User: The target is a T9SS type A sorting domain-containing protein from Ignavibacteria, and its site sets a mixed problem. Greasy strand residues lie beside positively charged ones, and the surrounding loops are rich in glycine and serine, with little side chain to grip. How does a small helical binder satisfy all of that at once? These are the sequences.
Target: MEAEITVAGVPEGFTLGENYPNPFGGGVSGDGTGGISGDNTGTKIPFTVNETSPVKLTVYSSAGALVATLFEGTAEGGREYTITFNPREESSGVYFYRLETDKHSRTRKMLYLK
Starting binder: SNAAERAMRRRLPAEALPDLIRYLRRVRAAGPREGVARLKRNVREVLRNVRDQVSPRLIQRVEDAADAL

This is the structural model for those sequences.
């Protein structure tokens, strides 16, 4: 007898990595921290999907206001994506980035020092 | 669940401040540098934006790390 199991907590079908650098921004000095000049103004957000599917990667302020949509479209399964976020008009603060599919989402934090 | 996600988003500012403290300690350990005044202003801006979402104790820890610069 085989039981069909619907497994709660199966991975969301994607990964969302930590942004790097973190903190990031013009207020994060490259001297003494090991970066090349200019690399600290933005941050990179890595993600993958298990199967080719539509995804959306969005940035929000700590208050939940939409700041930017960094990616919206079909992502190829198994391919690693690295999306750059480089704010020009935002204040220093905690920001969130969220990757979502039609069924699942994940949110992570990042720290911007203007 | 949506409720769990919303609860996590409310906790994320508090979880980001340890990252800031760690960074400030690394800056201090690297020795004297330009831009400390700008960094302190940026830290105050961060704290102002999250003040209502985090404990006063965590705020003080960040302020102490910044003051040590």
């Amino acid at each position: 007898m085989e039981a069909e199991i619907t497994v709660a907590g199966v991975p969301e079908g994607f990964t969302l990595g930590e942004n790097y650098p973190n903190p990031f921004g013009g207020g994060v000095s490259g001297d003494g921290t090991g970066g090349i000049s200019g690399d600290n103004t933005g941050t990179k957000i890595p993600f993958t999907v298990n199967e080719t599917s539509p995804v959306k990667l969005t940035v929000y302020s700590s208050a939940g206001a939409l700041v930017a949509t960094l990616f919206e479209g079909t992502a190829e399964g198994g391919r690693e994506y690295t999306i750059t976020f480089n704010p020009r008009e935002e204040s220093s603060g905690v920001y969130f980035y969220r990757l979502e599919t039609d069924k699942h989402s994940r949110t992570r934090k990042m720290l911007y020092l203007k | 669940s949506n409720a769990a996600e919303r609860a996590m988003r409310r906790r994320l500012p508090a979880e980001a401040l340890p990252d800031l403290i760690r960074y400030l300690r690394r800056v201090r350990a690297a020795g004297p540098r330009e831009g400390v005044a700008r960094l302190k202003r940026n830290v105050r801006e961060v704290l102002r934006n999250v003040r209502d979402q985090v404990s006063p104790r965590l705020i003080q820890r960040v302020e102490d790390a910044a003051d040590a610069l």

Model: By matching each patch with its own chemistry. The target's V94, F96, L111 and L113 offer greasy surface, R98 and K109 carry positive charge, and the loops around G26–G30 and S91–S92 offer mostly backbone and small hydroxyls. The binder lays two helices across this. Bear in mind that the structures and binding effects here are all computed, and however plausible, none is measured.

User: Start with A16S, on the binder's first helix. A16 packs against the target's V94. Does this replacement make the predicted association less stable?

Model: Yes, the association is predicted to become less stable, so the starting design remains the current lead. S16 still packs on V94, so the contacts alone don't explain the drop. One inference is that a polar hydroxyl suits a greasy neighbour less well than a plain methyl.

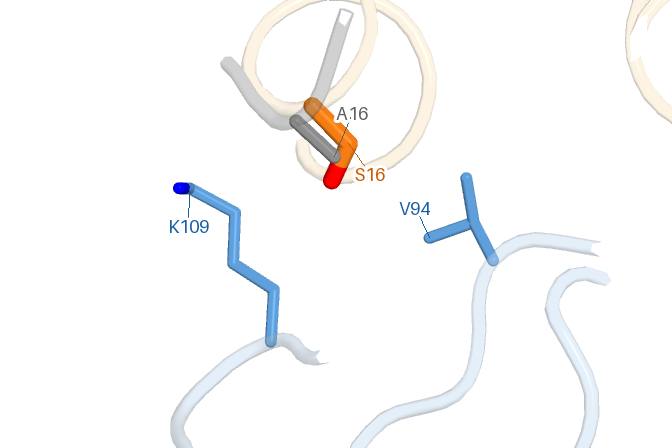
A16S, with the old side chain in gray, the new one in orange, and the target's V94 and K109 in blue. These views use one predicted model apiece and draw its polar contacts as dashes; the description keeps to bonds found in a majority of the models.

User: Next is N42Y, on the second helix. N42 packs on the target's S92 and L113, and hydrogen-bonds to S92 and to the backbone of K114. Does N42Y improve binding, or is it a liability?

Model: It's a serious liability by prediction, and the current lead stays. The model finds no placement for Y42 that can be trusted, so its new contacts are unknown. Size is the likely problem: tyrosine is far bulkier than asparagine, in a spot where the old side chain was already in close contact.

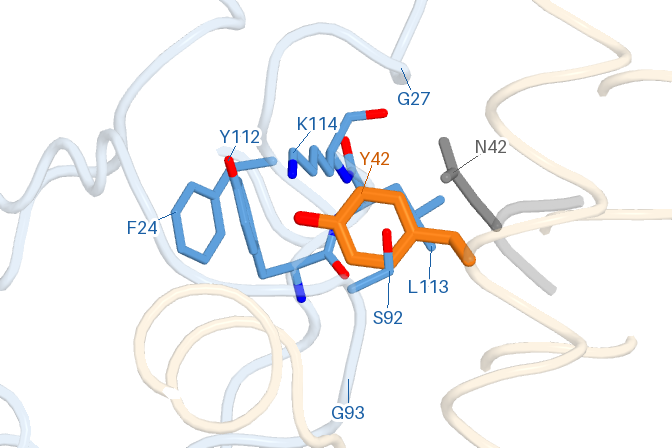
N42Y laid onto the earlier design's pose, near the target's S92, L113 and K114.

User: Now three replacements on the first helix: E5K + A16E + Y23F. E5 hydrogen-bonds to the target's T107, A16 packs on V94, and Y23 packs on P23, V28 and L113. Is the set likely to be harmful to binding?

Model: Yes, likely very harmful, according to the prediction, and the lead is unchanged. No reliable pose emerges, so the new contacts can't be read. A charge at position 16, facing greasy V94, is a reasonable suspect, but the three replacements can't be separated here.

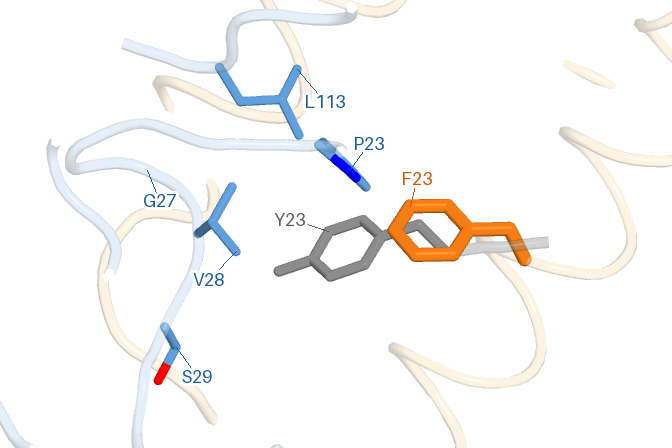
Y23F laid onto the earlier design's pose, with the target's P23, V28, S29 and L113.

User: What about A16M + N49R + Q53H? A16 packs on the target's V94, N49 hydrogen-bonds to the backbone of S92, and Q53 only grazes S62. Is this combination tolerated without loss of affinity?

Model: No, a large loss of affinity is predicted, and the current lead holds. Again the model is unsure where the binder sits. All three new side chains are larger than the ones they replace, so crowding may contribute, though nothing shows which of them matters most.

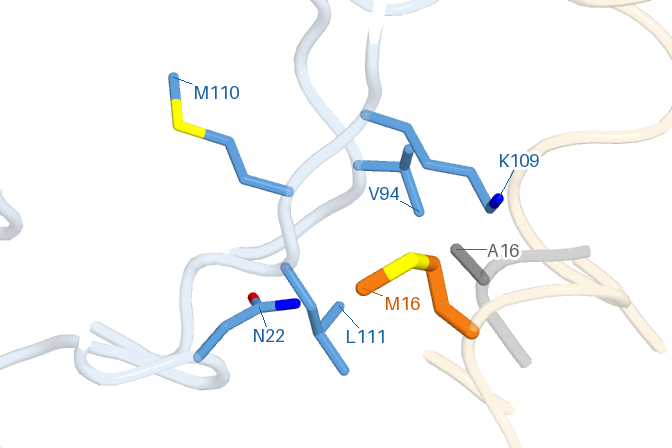
A16M, beside the target's V94, K109 and L111.

User: Here is a claim: the E15Y + Y23R + N42H design is a better binder than the current lead. E15 packs on the target's K109, Y23 on P23, V28 and L113, and N42 on S92 and L113, with hydrogen bonds to S92 and the backbone of K114. Agree or disagree?

Model: Disagree; it is predicted to bind far worse, and it isn't carried forward. The pose is too uncertain to give new contacts. Together the replacements remove an acid beside a lysine and put a charge where an aromatic ring met greasy residues. Either could hurt, but the blame can't be divided.

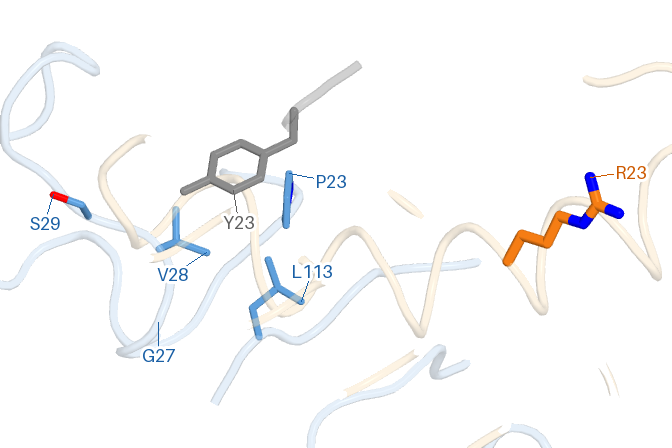
Y23R laid onto the earlier design's pose, with the target's P23, V28, S29 and L113.

User: Then a single change, D19S, on the first helix. D19 forms a salt bridge with the target's K109. What would you expect it to do to the strength of binding, if anything?

Model: Probably weaken it a great deal, on the model's reckoning, so D19 stays in the lead. S19 makes no lasting contact with the target. The likely reason is charge: serine is neutral and can't replace aspartate as a partner for K109.

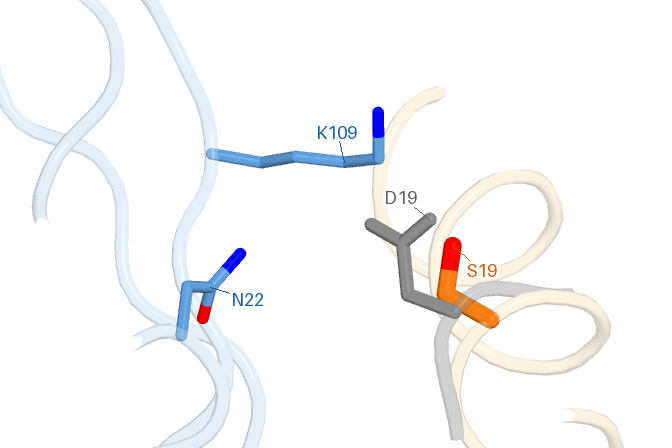
D19S, with the target's N22 and K109.

User: R26K swaps one positive side chain for another near the end of the first helix. R26 only brushes the target's P23. Does the replacement make the association less stable?

Model: No, stability is predicted to be about the same, and the current lead is kept. K26 has no steady contact, but little was there to lose. Elsewhere in this design, the binder's E5 picks up a salt bridge with the target's R98, without any clear overall gain.

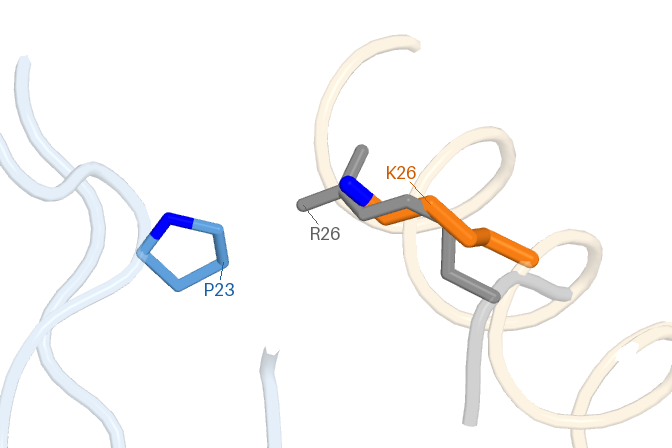
R26K, near the target's P23.

User: On the second helix, consider E45H. E45 packs on the target's S91 and S92 and hydrogen-bonds to the backbone of S92. Does the replacement improve binding, or is it a liability?

Model: It's a liability, by prediction, and the lead doesn't change. H45 makes only slight contact with S92, and the hydrogen bond to its backbone is gone. That loss probably explains the result. E5 again gains a salt bridge with R98, which evidently doesn't make up for it.

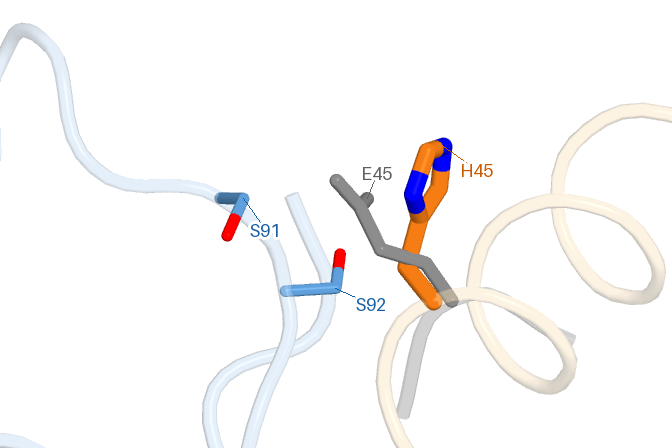
E45H, facing the target's S91 and S92.

User: The next design combines E5R + L12A + L20H. E5 hydrogen-bonds to the target's T107, L12 packs on F96 and K109, and L20 packs on L111 and L113. Is it likely to be harmful to binding?

Model: Yes, likely harmful, and the predicted loss is large; the lead stands. There is no dependable pose to inspect. The set trims one greasy side chain, makes another polar, and places a positive charge in the neighbourhood of R98. Less greasy cover is a fair inference, but no single replacement can be held responsible.

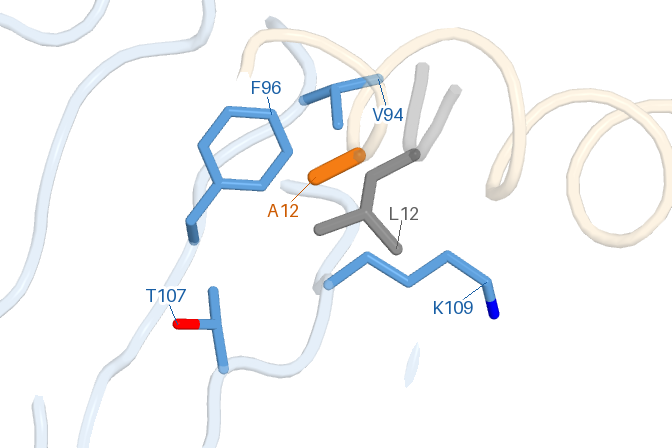
L12A laid onto the earlier design's pose, with the target's V94, F96, T107 and K109.

User: Back to position 45, this time with E45Y. The glutamate's contacts are as before: packing on the target's S91 and S92, plus the hydrogen bond to the S92 backbone. Is this replacement tolerated without loss of affinity?

Model: No, much affinity is predicted to be lost, and E45 is retained. Y45 still packs on S91 but loses both its packing on S92 and the hydrogen bond to the backbone there. As with histidine, the missing S92 contacts are the likely cause.

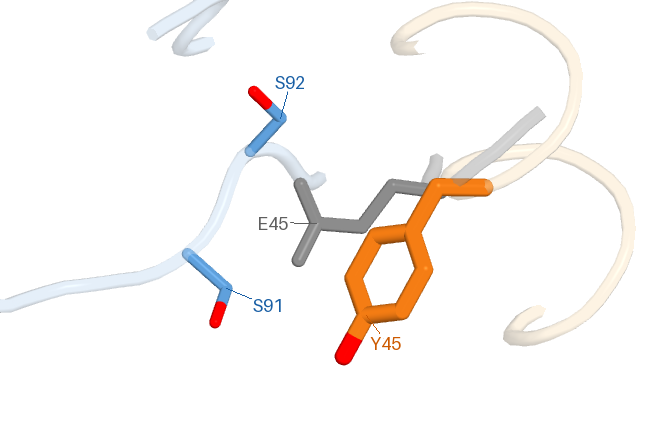
E45Y, with the target's S91 and S92.

User: Claim: the L12W + E45L + Q53N design is a better binder than the current lead. L12 packs on the target's F96 and K109, E45 has the S91 and S92 contacts already described, and Q53 barely meets S62. Agree or disagree?

Model: Disagree; it is predicted to bind much worse, so the lead remains. W12 packs on F96 and T107 but no longer on K109, L45 only skims S92, and N53 holds no steady contact. Leucine can't make the side-chain hydrogen bond that glutamate made, which probably contributes, but W12 and N53 may matter too.

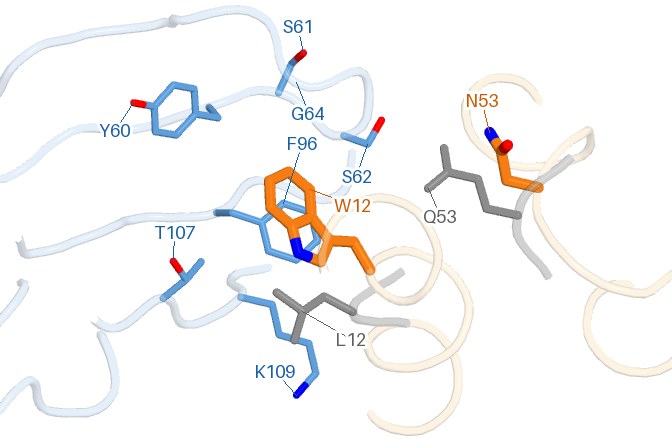
L12W and Q53N, around the target's S62, F96, T107 and K109.

User: V50N is another single replacement on the second helix. V50 packs on the target's V94. What would you expect it to do to the strength of binding?

Model: Probably weaken it, the prediction says, and V50 is kept. N50 has only light contact with S62 and V94. A polar amide is a poorer match than valine for a greasy neighbour, which likely accounts for the loss.

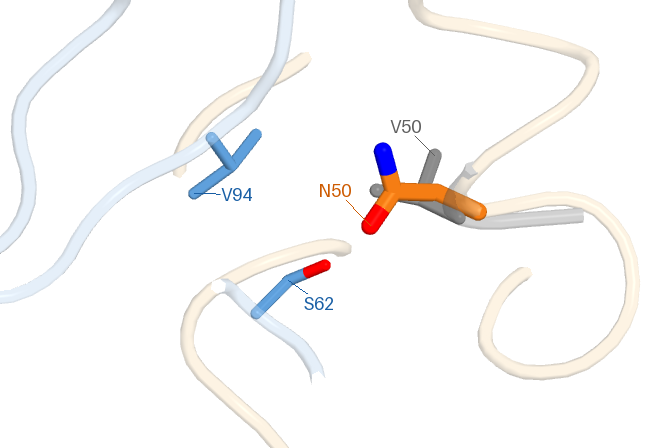
V50N, between the target's S62 and V94.

User: Position 42 again, now with N42S. N42 packs on the target's S92 and L113 and hydrogen-bonds to S92 and the K114 backbone. Does the smaller side chain make the association less stable?

Model: No, the association is predicted to become more stable, and N42S is carried forward as the current lead. S42 keeps its packing on L113 and its hydrogen bond to the K114 backbone, but loses S92. Nearby, the binder's N49 gains a hydrogen bond to S91, while R38 loses one to the K114 backbone. With gains and losses so mixed, the contacts don't fully explain the benefit; a better fit for a small polar side chain is only an inference.

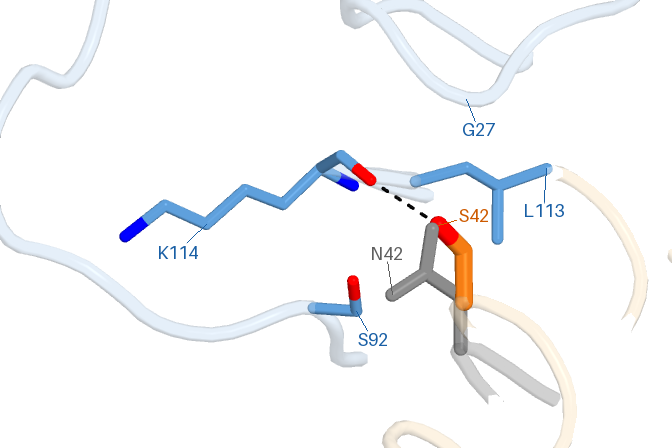
N42S, with the target's S92, L113 and K114.

User: On top of that lead, take L39K. L39 lightly touches the target's G27, S29 and L113. Does the replacement improve binding, or is it a liability?

Model: Neither; it's predicted to be neutral, so L39 stays. K39 hydrogen-bonds to the backbone of G27, but the binder's Y23 loses a hydrogen bond to the S29 backbone and R38 loses one to the G26 backbone. The new bond and the lost ones may roughly offset each other.

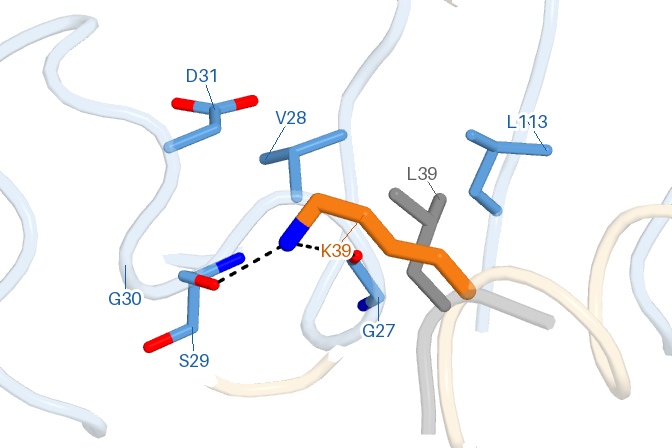
L39K, near the target's G27, S29 and L113.

User: Next, R33Y + G35F + V46Q. R33, in the loop between the helices, packs on the target's D31 and forms a salt bridge with it. G35 has no steady contact, and V46 on the second helix packs on S92 and G93. Is this set likely to be harmful to binding?

Model: Yes, likely harmful, with a large predicted loss, and the N42S design remains the lead. The model can't place this interface with confidence. The set gives up the positive charge that met D31 and makes position 46 polar; either may contribute, as may the bulky ring at 35.

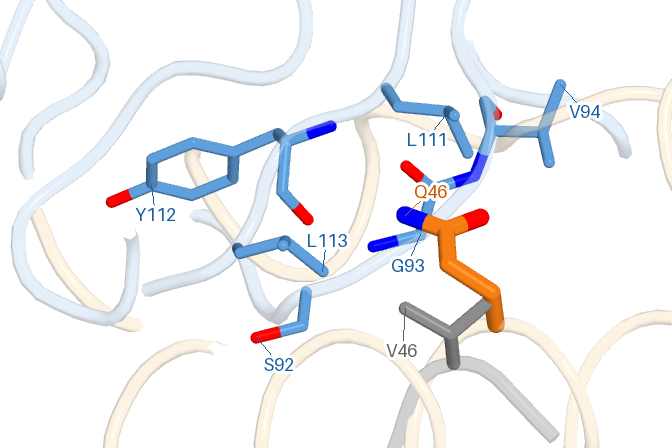
V46Q laid onto the earlier design's pose, with the target's S92, G93, V94 and L111.

User: Now N2S + P13V + P32I. N2 and P32 have no steady target contact, and P13 only grazes the target's S62 and V94. Is the trio tolerated without loss of affinity?

Model: Yes, and affinity is even predicted to improve, so all three join N42S in the current lead. V13 packs on V94 and F96, I32 packs on G30, and the binder's R9 now packs on A63. S2 still touches nothing steadily. Added greasy contact is the likely reason, though the trio was never split, so the credit is shared.

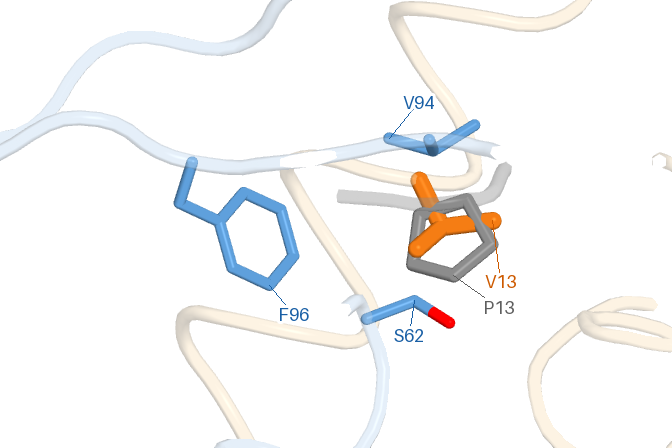
P13V, with the target's S62, V94 and F96.

User: Claim: the A16S + P18N + Q53L design is a better binder than this new lead. A16 packs on the target's V94 and K109, P18 has no steady contact, and Q53 packs on S62 and hydrogen-bonds to its backbone. Agree or disagree?

Model: Disagree; it's predicted to be about equal, and the lead is unchanged. S16 keeps both contacts, N18 makes none, and L53 packs on S62 without the hydrogen bond. R9 gains a hydrogen bond to the S62 backbone but leaves G64, while V46 gains L111 and E15 loses K109. These shifts may cancel out. A16S looked harmful alone, so its cost may be masked here.

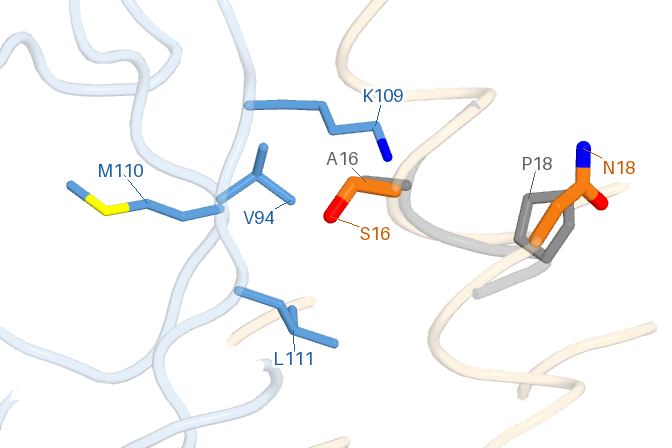
A16S and P18N, with the target's V94, K109 and L111.

User: How about E5K + E15D + I32R? In the current lead, E5 forms a salt bridge with the target's R98, E15 packs on K109, and I32 packs on G30. What would you expect the set to do to the strength of binding?

Model: Probably nothing, as far as the model can tell, so the lead keeps its residues. K5 has no steady contact, D15 still packs on K109, and R32 packs on G30 and hydrogen-bonds to its backbone. Q53 gains a hydrogen bond to S62, while M8 loses T107 and E34 loses its backbone hydrogen bond to S29. The new bonds may compensate for the lost salt bridge.

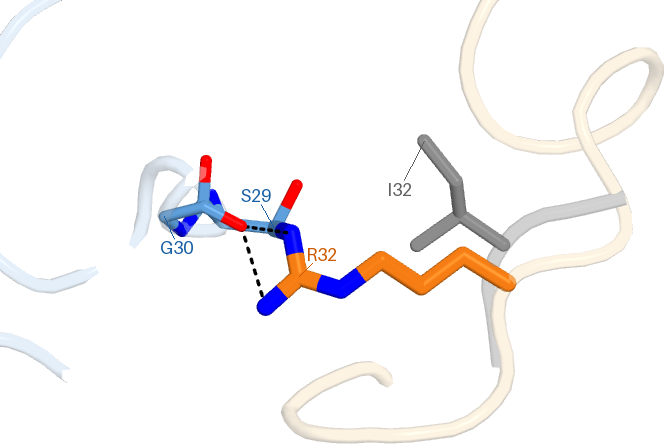
I32R, with the target's S29 and G30.

User: And R26K + I32K + R38E? R26 has no steady contact, I32 packs on the target's G30, and R38 packs on G26 and G27 and hydrogen-bonds to the G26 backbone. Does this make the association less stable?

Model: No, stability is predicted to be about the same, and the current lead stays. K26 and E38 have no steady contacts, and K32 only skims S29. S42 gains a hydrogen bond to S92, while E34 loses its backbone hydrogen bond to S29. The contacts lost look larger than those gained, so they don't explain the neutral result.

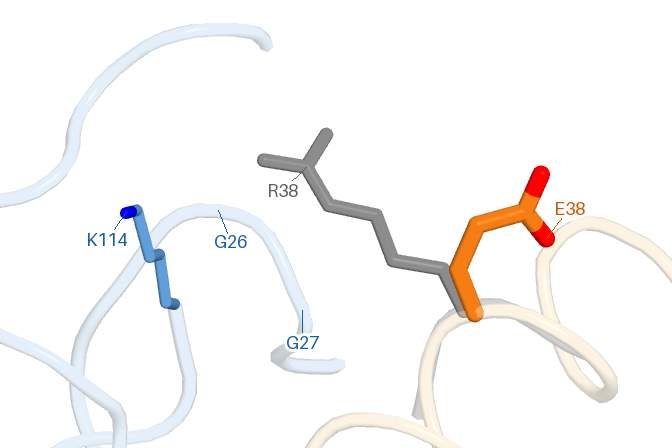
R38E, with the target's G26, G27 and K114.

User: Which design comes out on top, and what does this target want from a binder?

Model: The best is the lead carrying N2S, P13V, P32I and N42S, predicted to bind far more strongly than the starting design.
Final binder: SSAAERAMRRRLVAEALPDLIRYLRRVRAAGIREGVARLKRSVREVLRNVRDQVSPRLIQRVEDAADAL

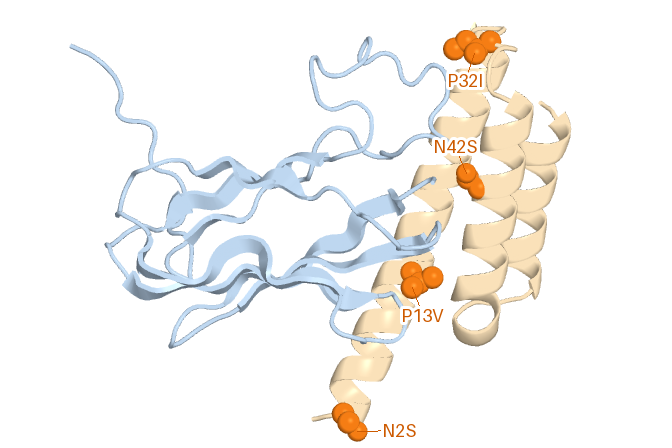
The whole final complex, with the target in pale blue, the binder in pale orange, and the side chains that differ from the start as orange spheres.

Model: The predictions favor an acid at 19 to pair with the target's K109, and glutamate at 45 to hold S92; single replacements at both positions are costly. Position 42 wants a small polar side chain: serine beats asparagine, tyrosine fails badly, and histidine appears only in a failed set. Valine suits 50, over V94. Alanine is the safest choice at 16, since serine hurts alone but passes in one combination, and methionine and glutamate appear only in poor ones.

Greasy side chains at 12, 20 and 46, and the aromatic Y23, cover much of the site. Replacing them coincides with large losses, but always in combination, so their individual weight is uncertain. V13 and I32 add contact in the final design, sharing credit with S2, and position 32 also accepts arginine or lysine within neutral sets. Positions 26 and 39 look tolerant, and 5 and 38 may be too, though the evidence for those two comes from combinations.

What to avoid, then, is bulk at 42, loss of the acid at 19 or 45, and polar side chains against V94.